# Nanobody design against ribosomal protein uL5

The target was large ribosomal subunit protein uL5 from Planctomycetota.

Target sequence: MEKTTKPRLRKIYDEQVRSRLKNDFNLGNVMQIPRLKKITVNMGLGVEAKDKRHLAAHTDELSKITSQKPMLQHARKSAATFKLRQGDPVGLKVTLRGERMWYFLDKLVNVAIPRIRDFNGIKPGFDRRGNFTFGLTDQTIFPEVKIDKVTRQQGMDVCLTISGGSDDLSRAMLEGLGFPLKRKAQAKGKA

Starting nanobody, numbered sequentially like the target: QVQLQESGGGLVQAGSSLRLACAATGSIDSIFVMGWYRQAPGKQRGMVAIIVIIGGAEYADSVKGRFTISRDNAKNTVYLQMNSLKPEDTATYYCHANVRPRDDESGEWYPYWGQGTQVTVSS

A model of the two together, with the target as the first chain:
Amino acid sequence: MEKTTKPRLRKIYDEQVRSRLKNDFNLGNVMQIPRLKKITVNMGLGVEAKDKRHLAAHTDELSKITSQKPMLQHARKSAATFKLRQGDPVGLKVTLRGERMWYFLDKLVNVAIPRIRDFNGIKPGFDRRGNFTFGLTDQTIFPEVKIDKVTRQQGMDVCLTISGGSDDLSRAMLEGLGFPLKRKAQAKGKA
Amino acid sequence: QVQLQESGGGLVQAGSSLRLACAATGSIDSIFVMGWYRQAPGKQRGMVAIIVIIGGAEYADSVKGRFTISRDNAKNTVYLQMNSLKPEDTATYYCHANVRPRDDESGEWYPYWGQGTQVTVSS
């Protein structure tokens, strides 16, 4: 009886990355080993969310990118600068868990990021609790998005929620999974 | 410094095969992607095949099934096996890699390019 195989990056995590982290950071408890809990993808559309054609187009794009239907997000407060009122549609959000999370991560690292023009590394956006956020400026780096059908460039924020991690542990985990992070800048004379 | 050293290329008849090689040398901390781009006279440089070191390979539609990219991680080398060559494959082929150099304090990744090697396919 054939069963569904593990996502490739989950296999690498289970077989290689976990033990390396335990050894390198001298972790005594398996619960101290960082784990990827979820990936949240957010398209902040702002006023473009009010245009039903643009909203529908970006909903379709994000659905194809993540293989999951996005949730419409609404403004919590009015923002005069952006001419938004409380309750207005403002963005799209997808939360990925389990195998879809791992398949998305694999596509992100191995298909989309290599397509980024003028790529110089992903700048770390750690939140001091080991969670990591970074931005993508162009949805067309994903192959599911057909360039000839795109009417406007739309970026997204990708947040990786990592339990059990510190910023250093989470960095080491992501580098072990092939994430092309910029190396930490060295301190200037330890000022 | 990091350098890409290409070998291979040449003049062949249609239907023939060639194998290109590209070795990355120098002070290398990490390699993210290596691959091949090509540029014919009067055209833009385009991706032919890339391989992400921890992941897999990606190919341009025009070469799928005919070209195969492979790697030797111990030598930081990638190979492009080009089978069933067509006159339309005539171009200068450039090796490309995205590398984080060990001796660079910024910790940034940089694109590197080879000098290019000519592949000419005659009818």
């Amino acid at each position: 009886m054939e069963k569904t195989t593990k996502p490739r990056l989950r296999k690498i995590y289970d077989e290689q990355v976990r033990s390396r982290l335990k050894n390198d950071f001298n972790l005594g408890n398996v619960m101290q080993i960082p784990r990827l809990k979820k990936i949240t993808v957010n398209m902040g559309l702002g006023v473009e969310a009010k245009d039903k054609r643009h909203l529908a187009a970006h909903t379709d794009e994000l659905s194809k990118i993540t293989s999951q239907k996005p949730m419409l997000q609404h403004a919590r407060k009015s923002a005069a600068t952006f001419k938004l009122r409380q309750g207005d549609p403002v963005g799209l959000k997808v939360t990925l868990r389990g195998e879809r999370m791992w398949y998305f991560l694999d596509k992100l690292v191995n298909v989309a990021i290599p397509r980024i023009r003028d790529f110089n590394g992903i700048k770390p956006g750690f939140d001091r609790r080991g969670n990591f956020t970074f931005g993508l400026t162009d949805q067309t780096i994903f192959p599911e998005v057909k360039i000839d059908k795109v009417t406007r460039q739309q970026g997204m924020d990708v947040c990786l929620t990592i339990s059990g991690g510190s910023d250093d542990l989470s960095r080491a985990m992501l580098e072990g999974l092939g994430f092309p992070l910029k190396r930490k800048a060295q301190a200037k004379g330890k000022a | 410094q990091v350098q890409l050293q290409e070998s291979g290329g040449g003049l062949v008849q249609a239907g023939s095969s060639l194998r290109l090689a590209c070795a990355a040398t120098g002070s290398i901390d990490s390699i993210f992607v290596m691959g091949w781009y090509r540029q014919a006279p009067g055209k833009q440089r385009g991706m032919v095949a890339i391989i992400v070191i921890i992941g897999g390979a990606e190919y341009a539609d025009s070469v799928k099934g005919r070209f195969t990219i492979s790697r030797d991680n111990a030598k930081n080398t990638v190979y492009l096996q080009m089978n069933s060559l067509k006159p339309e494959d005539t171009a200068t082929y450039y090796c490309h890699a995205n590398v984080r150099p060990r001796d660079d304090e910024s910790g940034e990744w940089y694109p590197y390019w080879g000098q290019g090697t000519q592949v000419t396919v005659s009818s």

All structures here were computed models, and the binding outcomes were predicted from them rather than measured.

## 1. E105T/E108Y

E105T/E108Y, in the binder's CDR3, scored far below the starting design, which remained the template for further changes. E105 had no steady contact, whereas E108 formed a salt bridge with target K182. The variant could not be placed reliably. Losing that charge pair was a plausible cause, though neither change was tested alone.

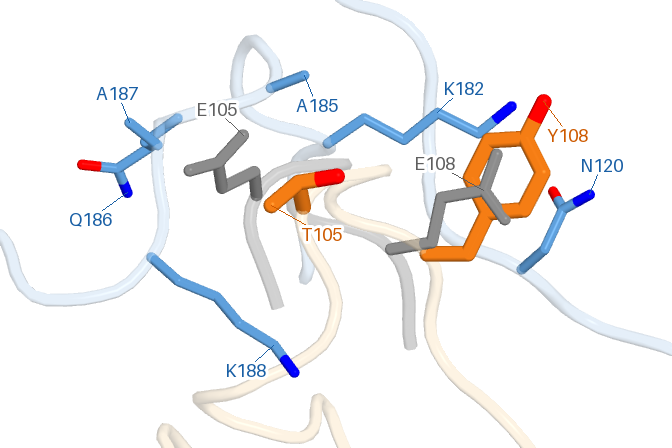
E105T/E108Y near target N120, K182 and A185, with old side chains gray, new ones orange and target residues blue. Dashes in these pictures mark polar contacts in a single prediction; only those that persist from model to model count as bonds in the text.

## 2. F32Y/I54R

F32Y/I54R, spanning CDR1 and CDR2, was a poorer predicted binder. Y32 kept F32's packing on target I113, P114, F119 and P180, and hydrogen-bonded to the V109 backbone. R54 reached the target's G176 backbone but gave up I54's contact with L177. Binder R100 also lost its salt bridge to target E175, which may have outweighed the new bonds.

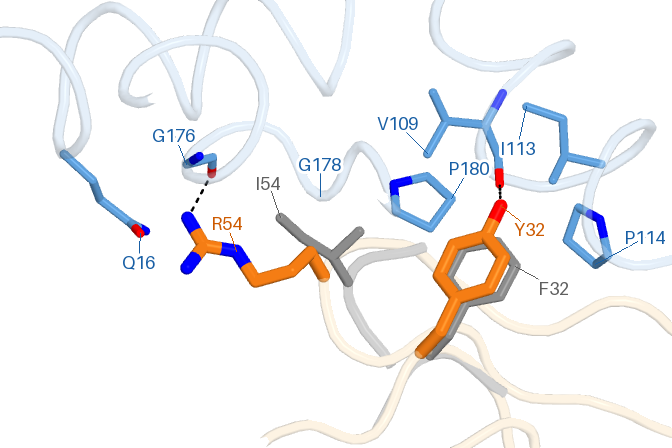
F32Y/I54R with target V109, I113, P114 and G176.

## 3. W109Y

W109Y, in CDR3, was predicted to stabilize the complex and became the template. Tyrosine kept the backbone hydrogen bond to target N120 and the packing on N120, G121 and P180, while dropping tryptophan's contacts with L181. Binder G56 and E108 gained contacts with target N110 and N120, respectively, suggesting that the smaller ring let the loops settle better.

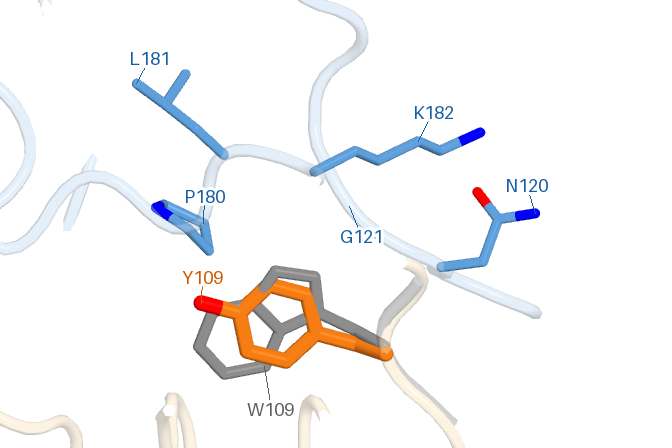
W109Y beside target N120, G121, P180 and L181.

## 4. I54N/E58Q

Predicted affinity increased with the CDR2 changes I54N/E58Q, and both were carried forward. In the template, I54 rested only on target G178 and E58 had no stable partner. N54 hydrogen-bonded to target R8, N110 and the L177 backbone and packed on L9. Q58 bonded to the target's N110 backbone and lay against V111. Amides, which both donate and accept hydrogen bonds, seemed to suit this patch, but their separate contributions were unresolved.

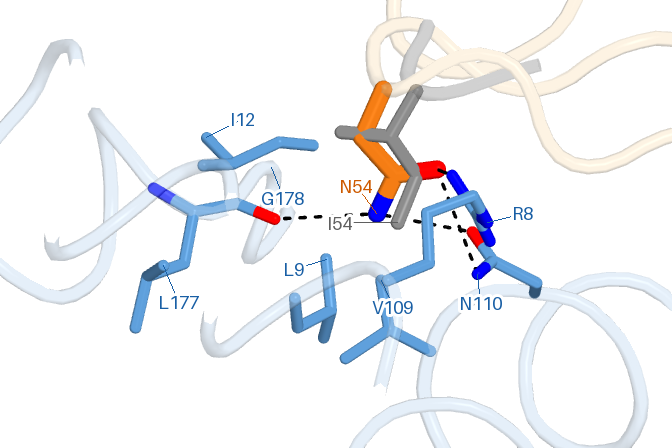
I54N among target R8, L9, N110 and L177.

## 5. Y109G

Y109G was predicted to destabilize the complex severely. The tyrosine had covered target N120, G121 and P180, and with glycine no dependable binding arrangement emerged. Removing the ring probably cost both packing and CDR3 rigidity.

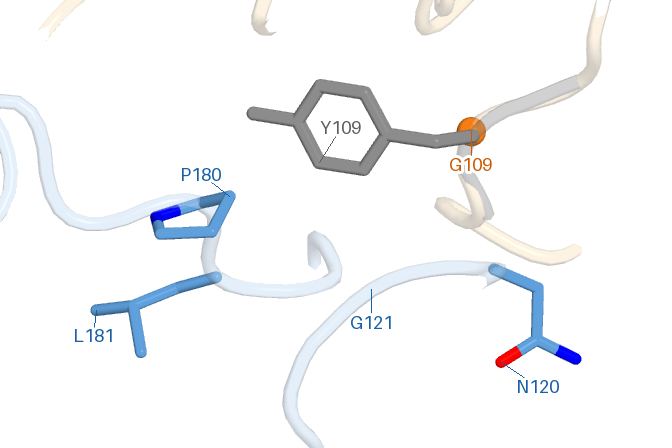
Y109G overlaid on the template's pose, with target N120, G121 and P180.

## 6. D29E/V52L

D29E/V52L scored far below the template. In CDR1, E29 preserved the salt bridge to target R183, and in CDR2, L52 added target P114 to valine's contact with N110. However, binder I53, N54 and Y109 lost their packing on target G178, L9 and G121, respectively. Either longer side chain might have displaced the loops.

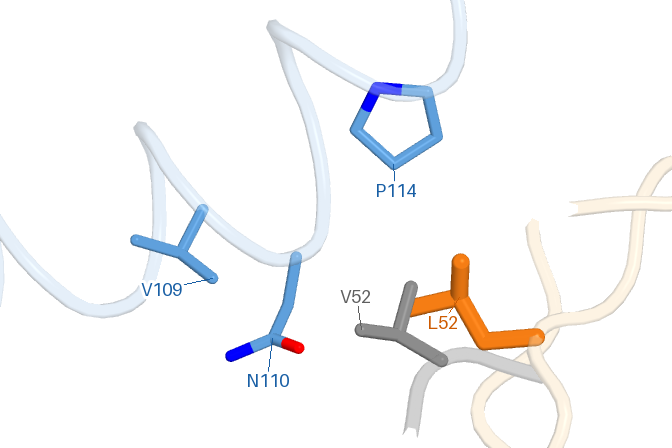
V52L next to target V109, N110 and P114.

## 7. E105N

E105N left predicted affinity essentially unchanged and was not kept. E105 only grazed target A185 and Q186, and asparagine found no lasting partner, so this CDR3 side chain appeared to contribute little.

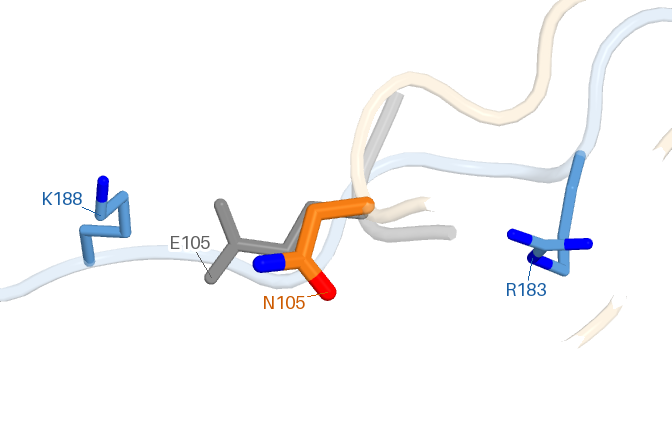
E105N with target R183 and K188.

## 8. G56A/Y109F

The G56A/Y109F variant was a poorer predicted binder. F109 retained tyrosine's packing on target N120, G121 and P180 and its backbone bonding to N120. In CDR2, A56 pressed on target N110, which glycine had only brushed, while binder N54 lost its hydrogen bonds to target R8. These shifts pointed toward CDR2 without separating the changes.

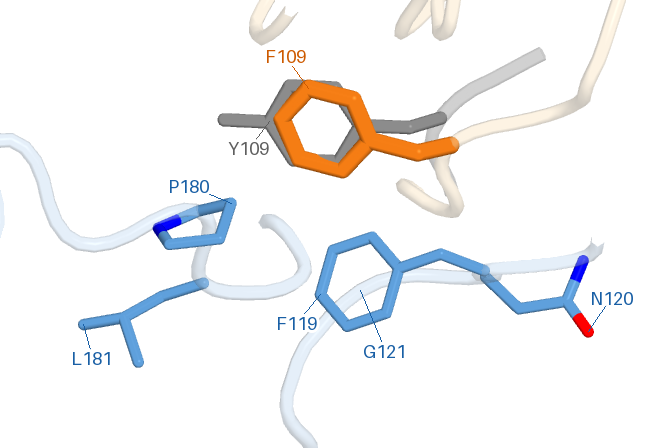
Y109F against target N120, G121 and P180.

## 9. F32L

With F32L, predicted affinity decreased sharply. Leucine still met target P114, F119 and P180 but no longer reached I113, and binder N54 lost some of its hold on target R8 and L9. The broad phenyl ring probably filled this hydrophobic patch better and helped position CDR2.

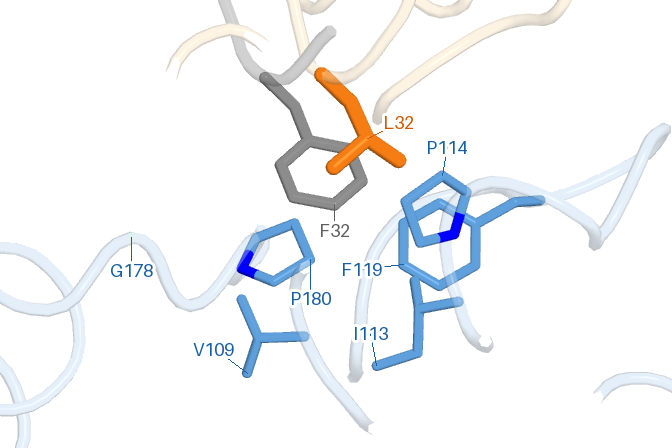
F32L with target I113, P114, F119 and P180.

## 10. N54F

N54F scored below the template. Phenylalanine packed on target I12, G176, L177 and G178 but forfeited asparagine's hydrogen bonds to R8, N110 and L177. Binder Q58 also lost its bond to target N110. The added nonpolar contact apparently did not repay the lost polar network.

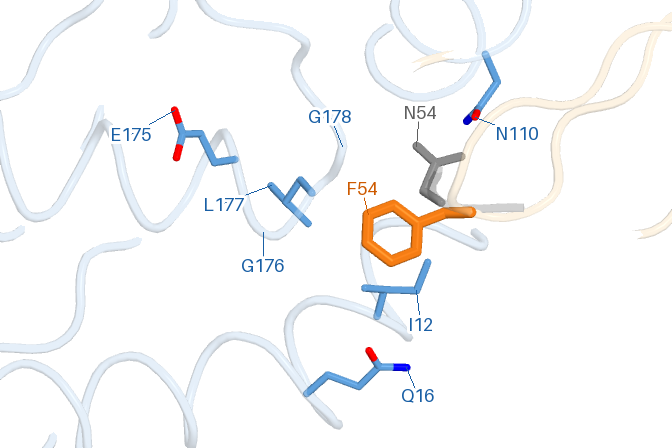
N54F among target I12, N110, G176 and L177.

## 11. G56A

G56A alone was predicted to destabilize the complex. As in variant 8, alanine packed on target N110, while binder N54 let go of target R8 and binder I53 of target G178. This change could therefore account for the earlier decline without Y109F. The methyl group may have crowded the site or disfavored a turn that needed glycine.

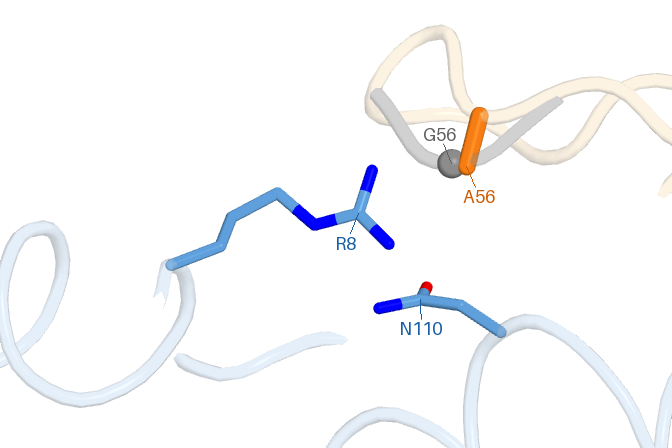
G56A beside target R8 and N110.

## 12. R100Y

R100Y, in CDR3, was a much poorer predicted binder. Arginine had formed a salt bridge with target E175 and bonded to the L181 backbone, despite lying near positively charged R183. Tyrosine bonded to the L181 and R183 backbones but could not replace the charge pair. That loss, along with binder N54's release of target R8, likely outweighed any relief from repulsion.

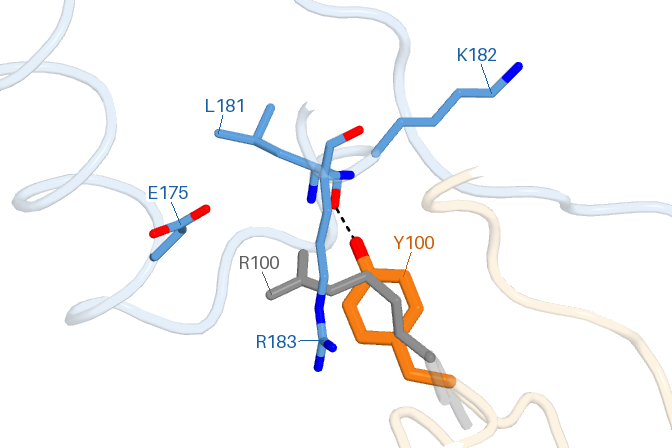
R100Y with target E175, L181 and R183.

## 13. F32Q/Y109T

Predicted affinity decreased steeply for F32Q/Y109T. The rings had covered target I113, P114, F119 and P180 from position 32, and N120, G121 and P180 from position 109. With smaller polar residues, the model found no convincing pose, in line with the separate losses of these rings in variants 5 and 9.

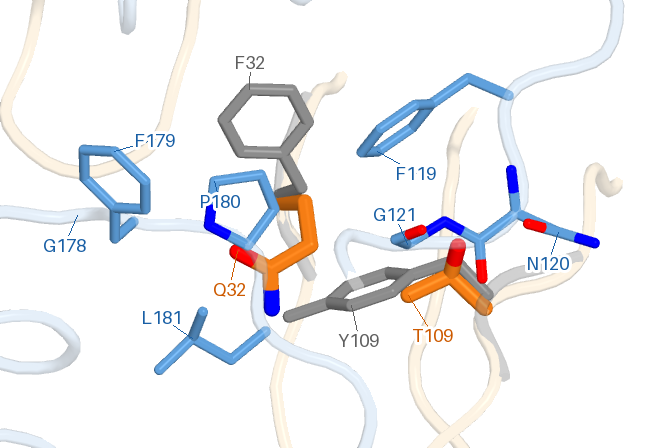
F32Q/Y109T superimposed on the template's pose, with target F119, N120 and P180.

## 14. G107F

G107F, in CDR3, scored far below the template. Glycine had made a backbone-to-backbone hydrogen bond with target R183, and the variant's placement was uncertain. A bulky ring may have prevented that close approach or distorted the loop.

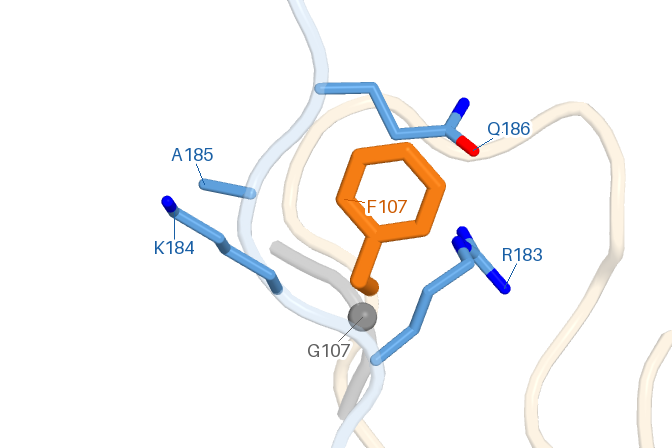
G107F laid onto the template's pose, near target R183, K184 and A185.

## 15. R100W

R100W was predicted to destabilize the complex strongly. Tryptophan kept only the packing on target R183, losing the E175 salt bridge and the L181 hydrogen bond, and binder D104 lost its bond to R183. Together with R100Y, this suggested that aromatic bulk could not substitute for arginine's charge and reach.

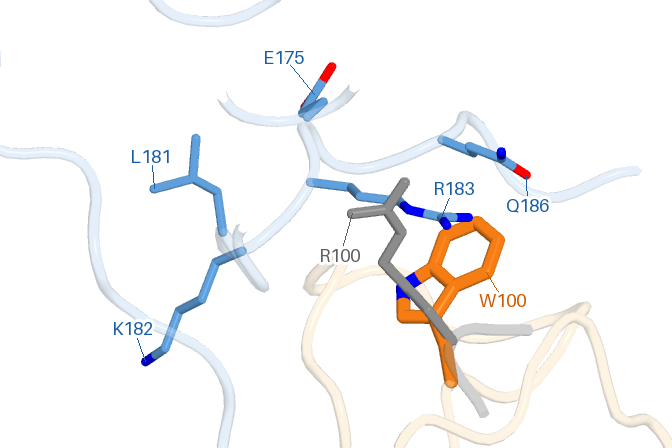
R100W near target E175, L181 and R183.

## 16. N54S/G56P

N54S/G56P was a poorer predicted binder. Of asparagine's contacts, serine kept only the backbone bond to target R8, while P56 packed on target N110. Binder Q58 and R100 lost their links to target N110 and E175, respectively. The shorter side chain, the stiffer turn or both could have been responsible.

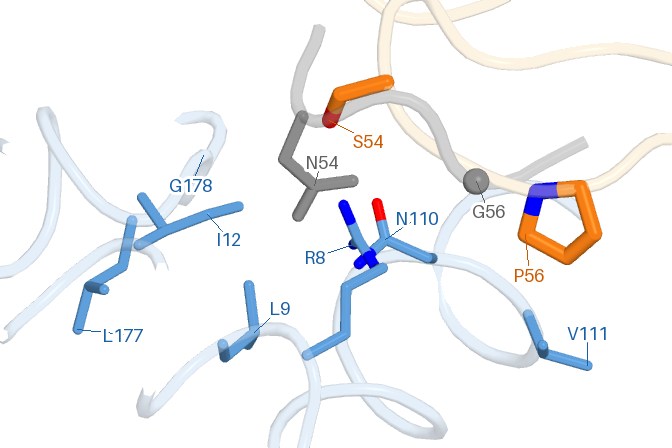
N54S/G56P with target R8, L9, N110 and L177.

## 17. D29S

D29S caused a large decrease in predicted affinity. Serine offered nothing in place of the salt bridge to target R183, and the binder shifted, with N54 losing contacts to target R8 and L9. The CDR1 charge pair seemed to help orient the whole nanobody.

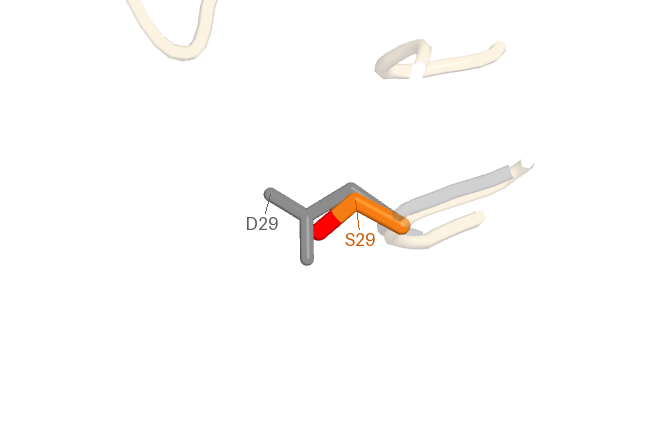
D29S, with the earlier binder laid onto the new pose and no target residue close enough to draw.

## 18. P101L

P101L, in CDR3, scored above the template and was kept. Leucine made the same backbone hydrogen bond to target R183 as proline, and the only contact gained was between binder I50 and target P114. That contact had also appeared in poorer variants, so the contacts did not explain the improvement.

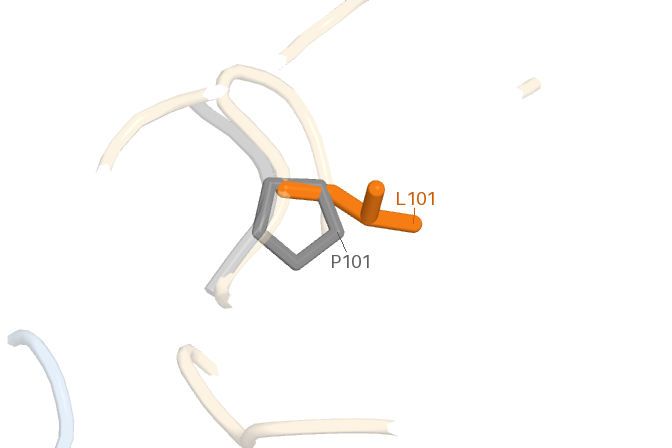
P101L, with no target residue near enough to be shown.

## The best design and what the target favored

The best design carried I54N/E58Q/P101L/W109Y. It was a far better predicted binder than the starting nanobody, with a confidently modeled interface.

Final sequence: QVQLQESGGGLVQAGSSLRLACAATGSIDSIFVMGWYRQAPGKQRGMVAIIVINGGAQYADSVKGRFTISRDNAKNTVYLQMNSLKPEDTATYYCHANVRLRDDESGEYYPYWGQGTQVTVSS

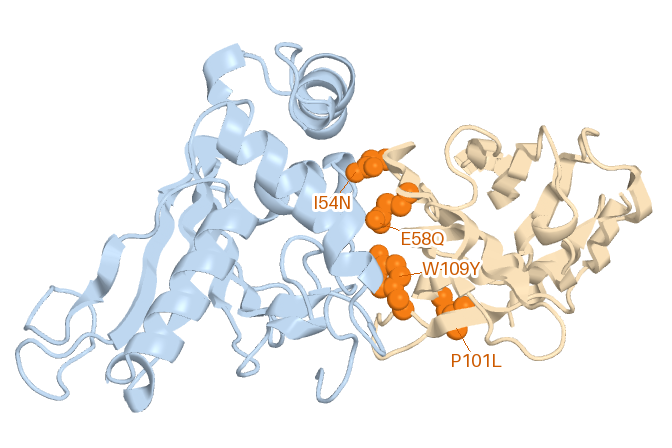
The final complex, with the target pale blue, the binder pale orange and the changed side chains as orange spheres.

The predictions favored aromatic rings at binder positions 32 and 109: phenylalanine on target I113, P114, F119 and P180, and tyrosine, ahead of tryptophan, on N120, G121 and P180. They also favored complementary charges, with binder D29 facing target R183, binder R100 facing target E175 and, less certainly, binder E108 facing target K182.

In CDR2, the preferred design placed amides at 54 and 58, hydrogen-bonding around target R8, N110 and L177. In CDR3, binder residues 101, 104 and 107 held target R183 through backbone bonds, with leucine preferred to proline at 101 and asparagine tolerated at 105.

The predictions argued against removing either ring, neutralizing D29 or R100, putting a bulky hydrophobe at 54, or replacing the glycines at 56 and 107. Several poorer variants gained contacts elsewhere, so preserving these anchors appeared to matter more than adding new contacts.